# Changing a nanobody against flagellar biosynthesis protein FliS

The target was FliS from Rhodobacterales: MRDKPMNELSPQMIYKRTQATAVPELNDVHDLIYVTLKELHRSLAVLNEKPTFGSDVHNNHSSRALTALYVLQVSLDFDRGGEIATNLFKLYEYCRSQLVGLSTRDESADISTSLTIITELLDAWKRIK

The starting nanobody, numbered sequentially rather than by an antibody scheme: QVQLQESGGGLVQAGGSLRLSCAASGRSISELSVAWFRQTPGKEREFVAAIFRVLGLTLYADSVKGRLTISRGNAKNTVSLQMNVLKPDDTAVYYCAASRRLLLRDYDYWGQGTQVTVSS

Computed backbone of the complex, before any changes:
Amino acid sequence: MRDKPMNELSPQMIYKRTQATAVPELNDVHDLIYVTLKELHRSLAVLNEKPTFGSDVHNNHSSRALTALYVLQVSLDFDRGGEIATNLFKLYEYCRSQLVGLSTRDESADISTSLTIITELLDAWKRIK
Amino acid sequence: QVQLQESGGGLVQAGGSLRLSCAASGRSISELSVAWFRQTPGKEREFVAAIFRVLGLTLYADSVKGRLTISRGNAKNTVSLQMNVLKPDDTAVYYCAASRRLLLRDYDYWGQGTQVTVSS
Repeated sequence: MRDKPMNELSPQMIYKRTQATAVPELNDVHDLIYVTLKELHRSLAVLNEKPTFGSDVHNNHSSRALTALYVLQVSLDFDRGGEIATNLFKLYEYCRSQLVGLSTRDESADISTSLTIITELLDAWKRIK
Repeated sequence: QVQLQESGGGLVQAGGSLRLSCAASGRSISELSVAWFRQTPGKEREFVAAIFRVLGLTLYADSVKGRLTISRGNAKNTVSLQMNVLKPDDTAVYYCAASRRLLLRDYDYWGQGTQVTVSS
């Protein structure tokens, strides 16, 4: 039994429309968010393998993950997305806090949960296109 | 295997309150995202409220915001739906559903339902 409000969230309802982009293949909100989620997912997957702290791999993927999270958070449309947009903001904030913890060598930082969150979001997004 | 059992339904006057409970067995409720749905005869099942496994985030249907509160009771292994200021339109069979995913996408487990009847 599948009920639609939880599993059919549309990017166009949750994220702000972007009307001016220099790259035509990223011309709608679905493609922009999808690419950003893919980049975030890849960087979290790399970081979950625990690259050496301070290495180019660690620093590069930490920076890319934080940038992707920033884009996802500023793209949220709270008026149209309502509580779903608020929940997504909180999920992205959680991911950001864990990345910051990793960068400051906080032993409680947990990248694996962040990776699972983004994996589930990305999986849901593939089905919308 | 997870088993879900709803309880707490019944007859209540408009403006009254009820507290529904969804008891889980087979797995800790802390490992589950849980949602409540309701259905009146001849209509599609309608989402009411959810509490997600991740961060305890909640989500409510617009029709129930401000009147219903979903919460998790880990000690009793239950999820509760506190229903206030009930209206005749709230009359339905209420079902709890659960998923092991962090964010609810598909509900793998369903309860049998509990009837809520709100009289004028």

All structures and outcomes here were computed predictions, not laboratory measurements.

## L57I

Binder Leu57, in CDR2, rested against target helix residues Asn87, Lys90 and Leu91. The L57I mutant was predicted to bind far less strongly than the baseline, the starting design. No reliable pose emerged, perhaps because isoleucine branches too near the backbone to fit.

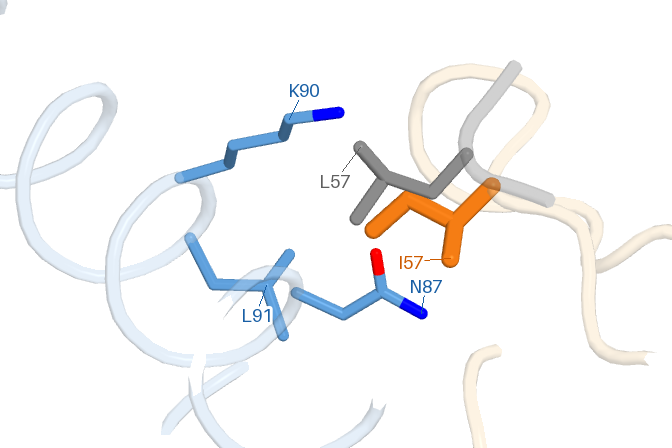
L57I beside target Asn87, Lys90 and Leu91, with the old side chain gray, the new one orange and target residues blue. The close-ups each come from a single predicted structure, whose polar contacts are dashed; a bond that most other predictions lack is treated as absent in the text.

## F52I

Phe52 in CDR2 contacted Met6 in the target's N-terminal loop. The model suggested that F52I left affinity much lower, with no dependable placement. Isoleucine may have fitted poorly into the space the flat ring had occupied.

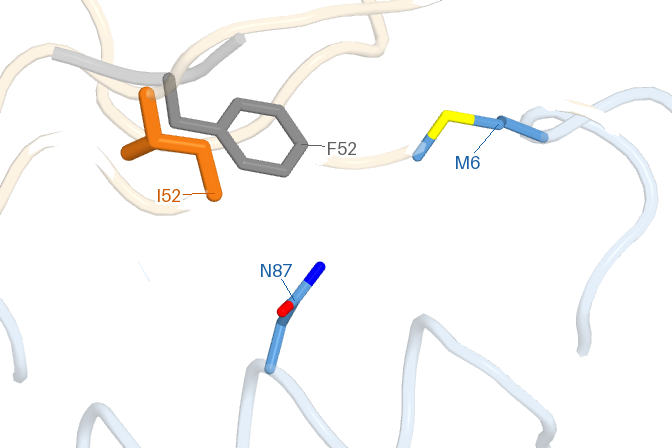
F52I with target Met6 and Asn87.

## L57Q

This change put a polar amide where binder Leu57 met target Asn87, Lys90 and Leu91. L57Q was expected to weaken binding greatly, and the complex became uncertain. Together with L57I, this suggested that both leucine's shape and its hydrophobicity mattered.

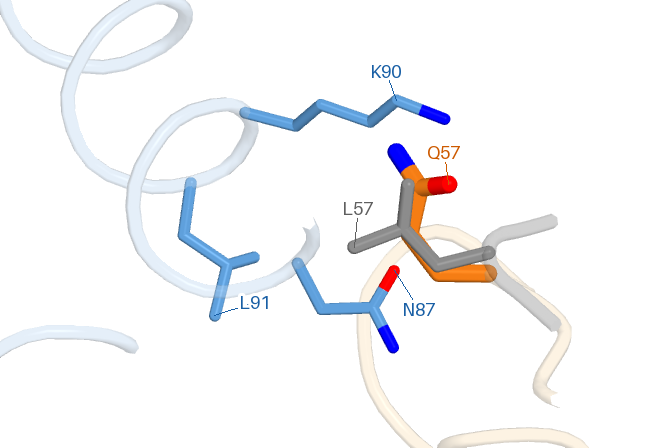
L57Q with target Asn87, Lys90 and Leu91.

## D106P

Asp106 in CDR3 formed a salt bridge with target Arg2. Predicted binding after D106P was much weaker, without a trustworthy pose. Proline removes the charge and restricts the backbone, and either could have been responsible.

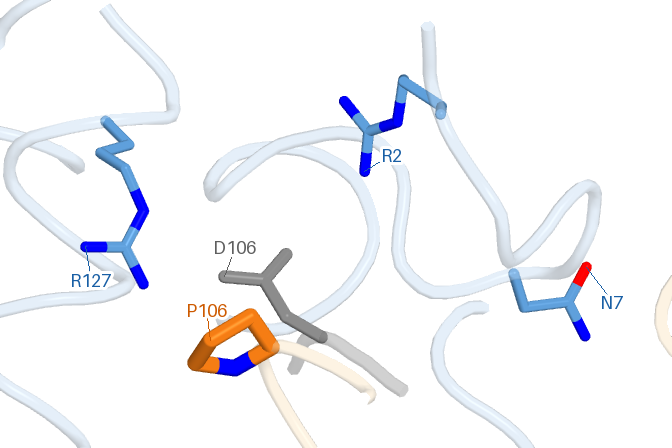
D106P with target Arg2, Asn7 and Arg127.

## R101H

Arg101 in CDR3 lay against target helix residue Glu120. With R101H, the modelled binder held on about as firmly, and the baseline stayed. His101 kept the Glu120 contact, apparently an adequate substitute, although binder Arg105 lost touch with target Ala124.

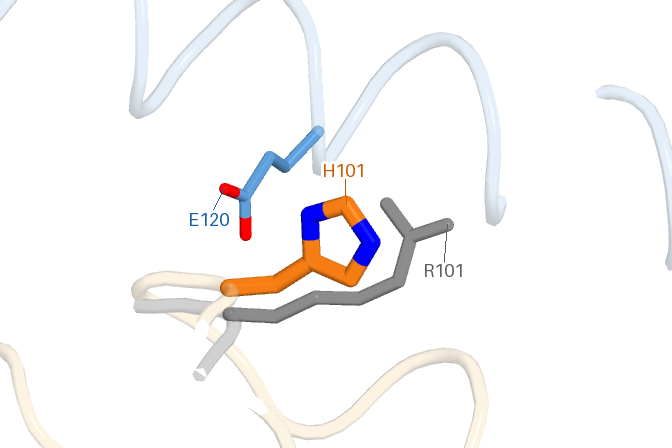
R101H with target Glu120.

## L57N+L104Y+R105H

Binder Leu57 met target Asn87, Lys90 and Leu91. In CDR3, Leu104 grazed target Met6 and Asn7, while Arg105 contacted target Asn7, Ala124 and Arg127. This mutant was predicted to bind far less strongly than the baseline and could not be placed reliably. Losing Leu57 was a plausible cause, though not isolated here.

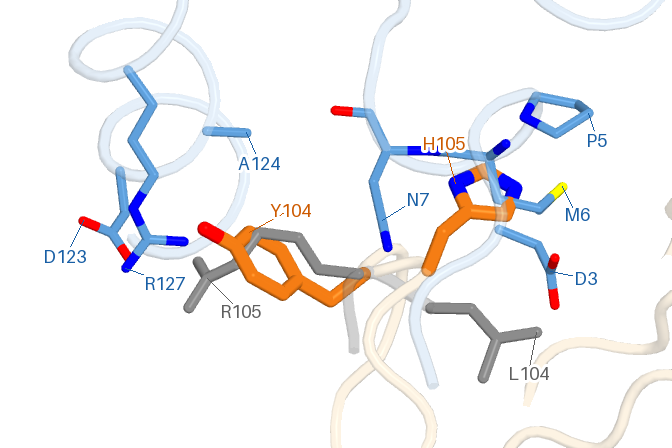
R105H and L104Y overlaid on the earlier pose, near target Met6, Asn7, Ala124 and Arg127.

## F52E+L104G+R105F

Binder Phe52 touched target Met6, Leu104 brushed the same loop, and Arg105 sat by target Asn7, Ala124 and Arg127. The model suggested that these changes left affinity about where it was, and they were not kept.

The pose shifted. Glu52 had no steady partner, Gly104 made a backbone hydrogen bond to target Gln12, and Phe105 met target Gln12 and Ala124. Binder Val54 and Leu59 lost target Leu91 and Met6, respectively. Gains may have offset losses, making Phe52 dispensable in this arrangement.

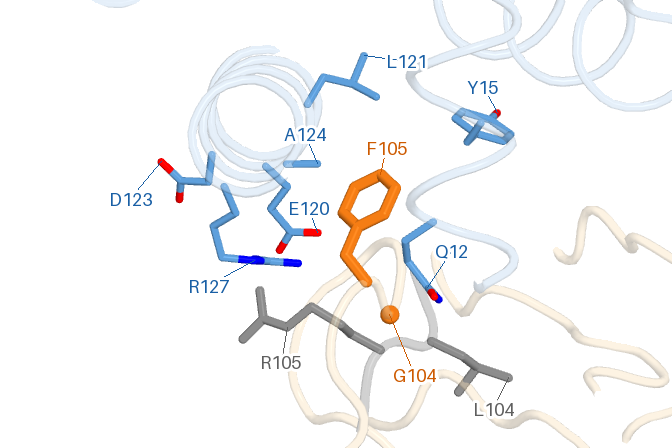
R105F and L104G with target Gln12, Ala124 and Arg127.

## L57T+L59R+R105N

Leu59 in CDR2 contacted target Met6, Glu83 and Ile84, while binder Leu57 and Arg105 lay by target Leu91 and Arg127, respectively. Replacing all three was expected to weaken binding severely. No credible pose remained; making both CDR2 leucines polar may have cost hydrophobic packing.

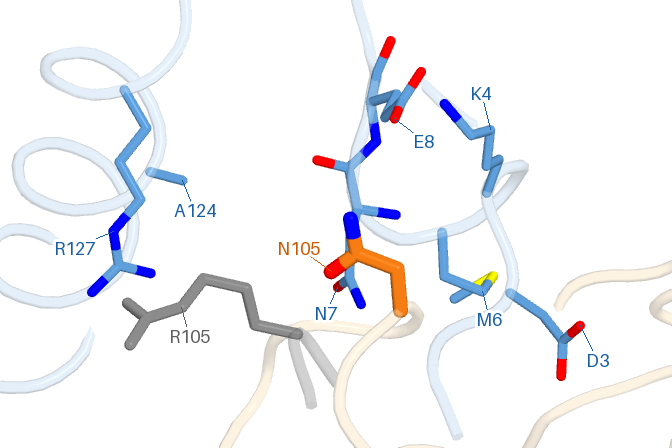
R105N overlaid on the earlier pose, near target Asn7, Ala124 and Arg127.

## L57I+R101Y+L103S

Leu103 in CDR3 nestled against target Leu91 and Leu121, with a backbone hydrogen bond to Glu120. Binder Leu57 also touched Leu91, and binder Arg101 touched Glu120. Computed binding after these changes was far weaker, with the pose unresolved. L57I had done that alone, so the other changes could not be judged.

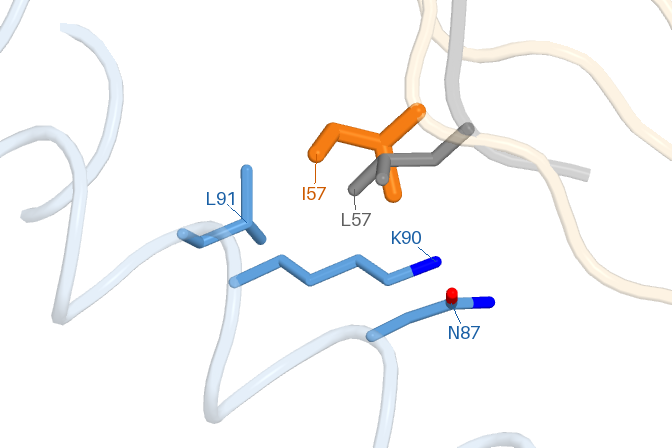
L57I with target Asn87, Lys90 and Leu91.

## V54W+T58S+L59R

In CDR2, Val54 touched target Leu91 and Ile117, Thr58 made a backbone hydrogen bond to target Asn87, and Leu59 met target Met6, Glu83 and Ile84. With these changes, the binder was predicted to hold on much less firmly and lacked a convincing pose. Tryptophan's bulk or arginine's charge may have disrupted the packing.

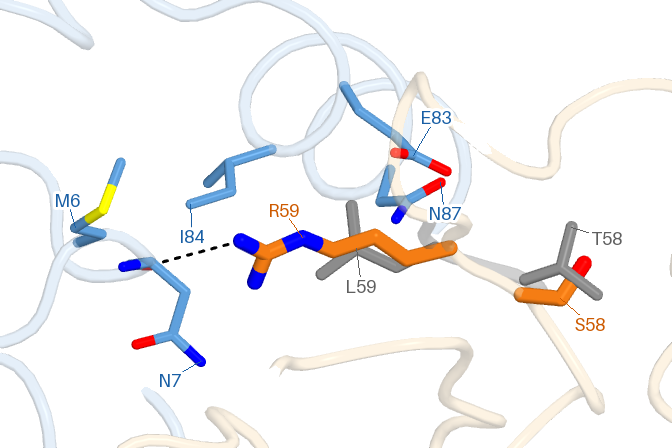
L59R and T58S with target Met6, Glu83, Ile84 and Asn87.

## L59I

Binder Leu59, against target Met6, Glu83 and Ile84, became its isomer. The mutant was predicted to bind less strongly than the baseline. Ile59 touched the same residues, so the contacts did not explain the drop.

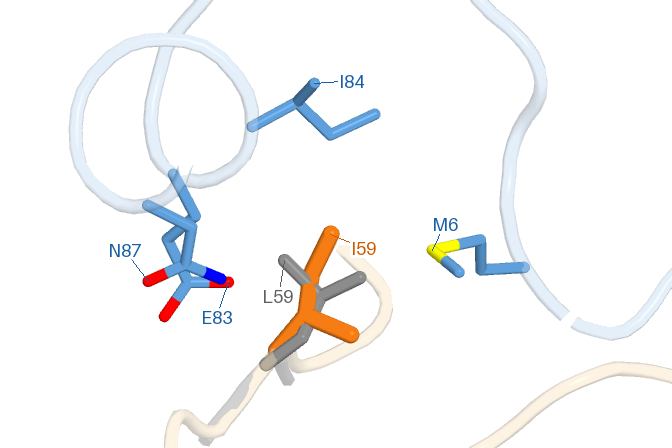
L59I with target Met6, Glu83 and Ile84.

## R105L

Binder Arg105 touched target Asn7 and Ala124 and held its positive charge beside target Arg127. The model suggested that R105L left affinity higher, and this became the baseline. Leu105 lay against target Glu120 and Ala124, while binder Tyr107 gained contact with target Pro5. Relief of repulsion between the arginines was a likely reason.

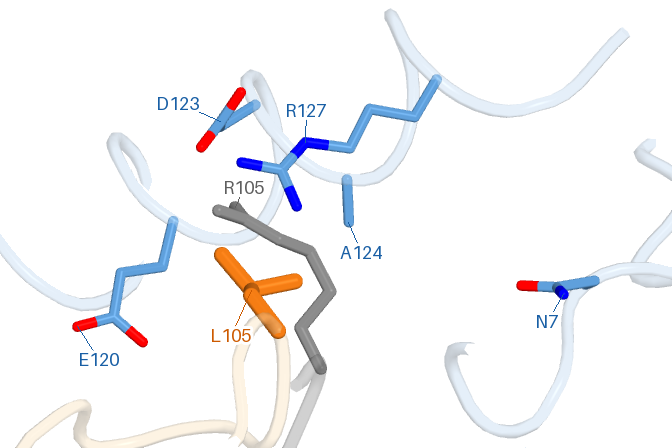
R105L with target Asn7, Glu120, Ala124 and Arg127.

## R101G

Binder Arg101 now leaned on target Glu120, near the like-charged Arg127. R101G was expected to weaken binding sharply. Gly101 hardly reached Glu120. Since histidine had been tolerated, side-chain bulk or backbone restraint probably mattered more than charge.

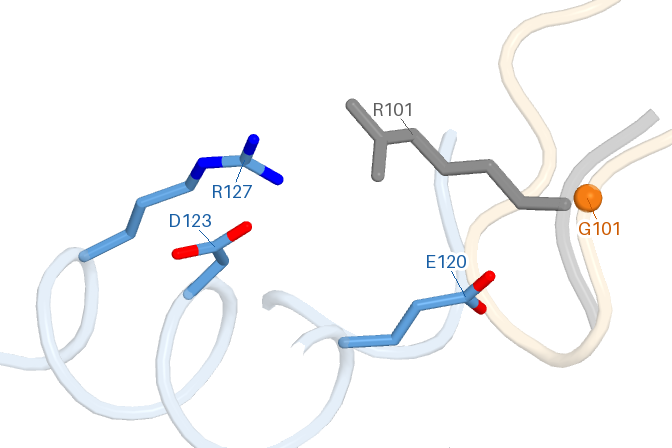
R101G with target Glu120, Asp123 and Arg127.

## F52M+V54I+R101G

In this baseline, binder Phe52 only skimmed target Asn87, Val54 met target Leu91 and Ile117, and Arg101 met target Glu120. Predicted binding after the changes was much weaker, with no settled pose. R101G alone could have accounted for the drop.

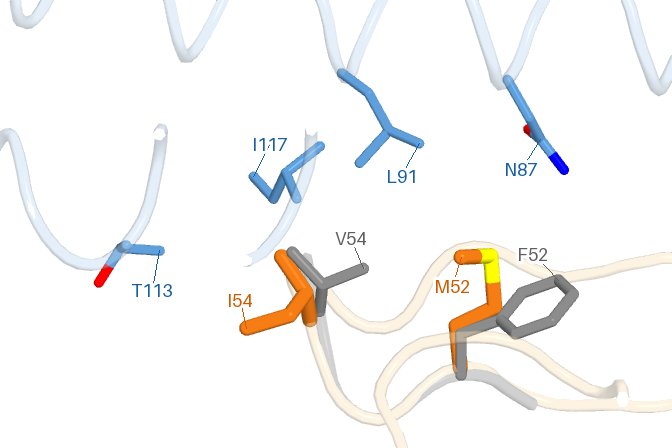
V54I and F52M with target Asn87, Leu91 and Ile117.

## L55V

Leu55 in CDR2 sat against target helix residue Tyr94. With L55V, the modelled binder held the target far less firmly, and its placement was uncertain. The shorter valine may have failed to reach the aromatic ring.

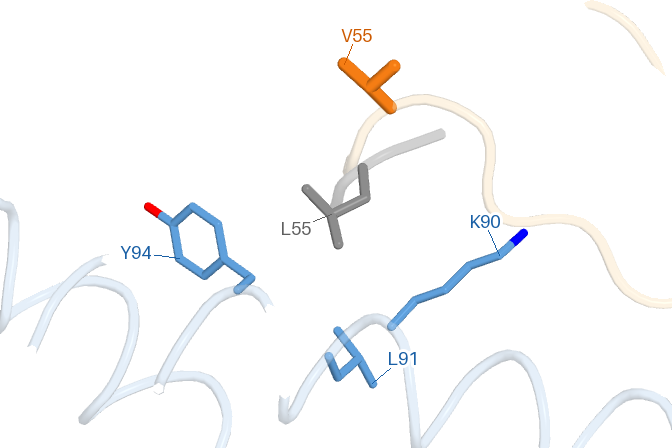
L55V overlaid on the earlier pose, near target Lys90, Leu91 and Tyr94.

## R53Q+L105G+D108Y

Arg53 in CDR2 and Asp108 in CDR3 had no lasting target contacts, while Leu105 touched target Glu120 and Ala124. This mutant was predicted to bind more strongly than the baseline and replaced it.

Gln53 and Gly105 had no steady partners, Tyr108 just brushed target Asp3 and Lys4, and binder Tyr107 lost target Pro5. These contacts did not explain the gain, and no single change could be credited. Like leucine, glycine did leave position 105 uncharged.

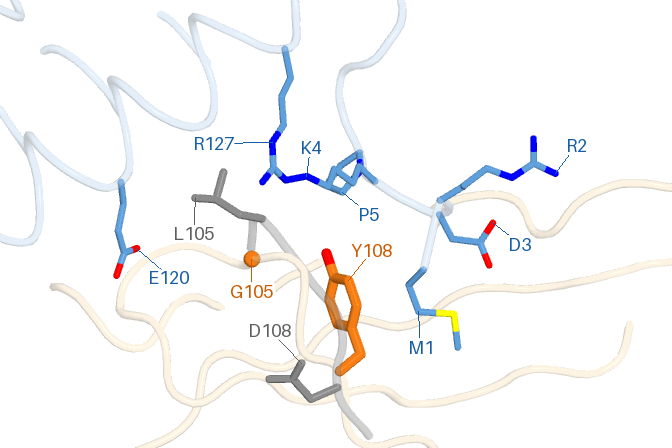
L105G and D108Y with target Asp3, Lys4, Pro5 and Glu120.

## L104G

Binder Leu104 by now made no consistent target contact. L104G was expected to improve binding and was carried forward. Gly104 only grazed target Lys4 and Pro5, but framework Phe37 and Phe47 gained target Lys4, and binder Leu57 gained target Met6. A smaller, more flexible residue may have let the target's N-terminal loop settle closer.

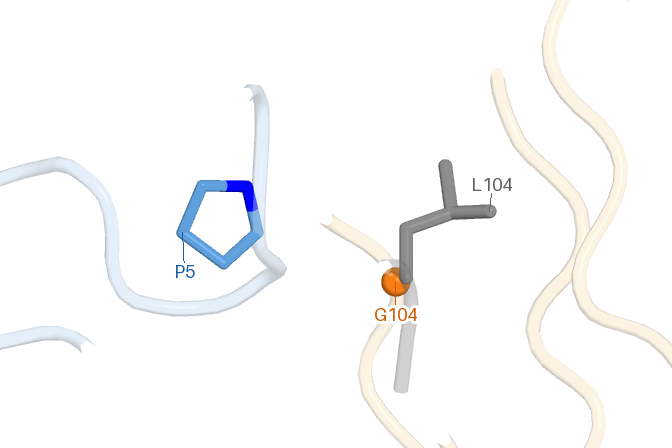
L104G with target Pro5.

## L55E+D106E+Y107W

Binder Leu55 touched target Tyr94. In CDR3, Asp106 formed a salt bridge with target Arg127 and a backbone hydrogen bond to the like-charged target Asp3, while Tyr107 lay against target Lys4 and hydrogen-bonded to its backbone. Computed binding after these changes was far weaker.

The pose moved, leaving Glu55 and Glu106 without stable contacts and Trp107 against target Pro5. The contacts that binder Phe37, Phe47 and Leu57 had just gained disappeared. Lost packing and the broken salt bridge probably both contributed.

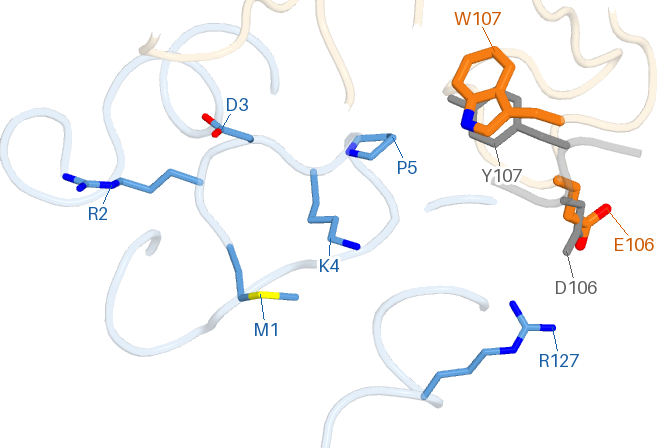
D106E and Y107W with target Asp3, Lys4, Pro5 and Arg127.

## What the predictions favored against FliS

The best design carried R53Q+L104G+R105G+D108Y. It had a confidently modelled interface and was predicted to bind far better than the start.

Its sequence: QVQLQESGGGLVQAGGSLRLSCAASGRSISELSVAWFRQTPGKEREFVAAIFQVLGLTLYADSVKGRLTISRGNAKNTVSLQMNVLKPDDTAVYYCAASRRLLGGDYYYWGQGTQVTVSS

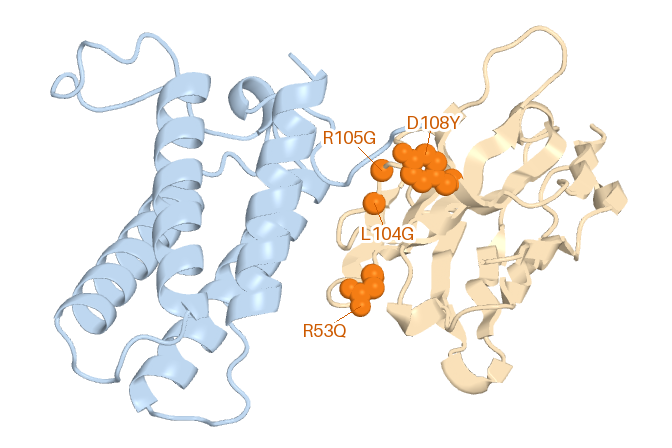
The final complex, with the target pale blue, the binder pale orange and changed side chains as orange spheres.

In CDR2, the predictions favored precisely shaped hydrophobic side chains: Leu55 on target Tyr94, Leu57 on target Asn87, Lys90 and Leu91, and Leu59 on target Glu83 and Ile84. Val54, never changed alone, covered target Leu91 and Ile117. Backbone hydrogen bonds joined binder Thr58 and Tyr60 to target Asn87 and Glu83.

In CDR3, Leu102 and Leu103 made backbone hydrogen bonds to target Glu120, and Leu103 also reached target Met6, Leu91 and Leu121. Position 101 favored a substantial side chain against Glu120. Binder Arg101 and Asp106 ended in salt bridges with target Asp123 and Arg127, respectively. Glycine at 104 and an uncharged residue at 105 were preferred, with binder Phe37, Phe47 and Tyr107 gathered around target Lys4.

The predictions argued against beta-branched replacements for the CDR2 leucines, a polar residue at 57, isoleucine at 52, glycine at 101, proline at 106, and arginine at 105 beside the target's Arg127.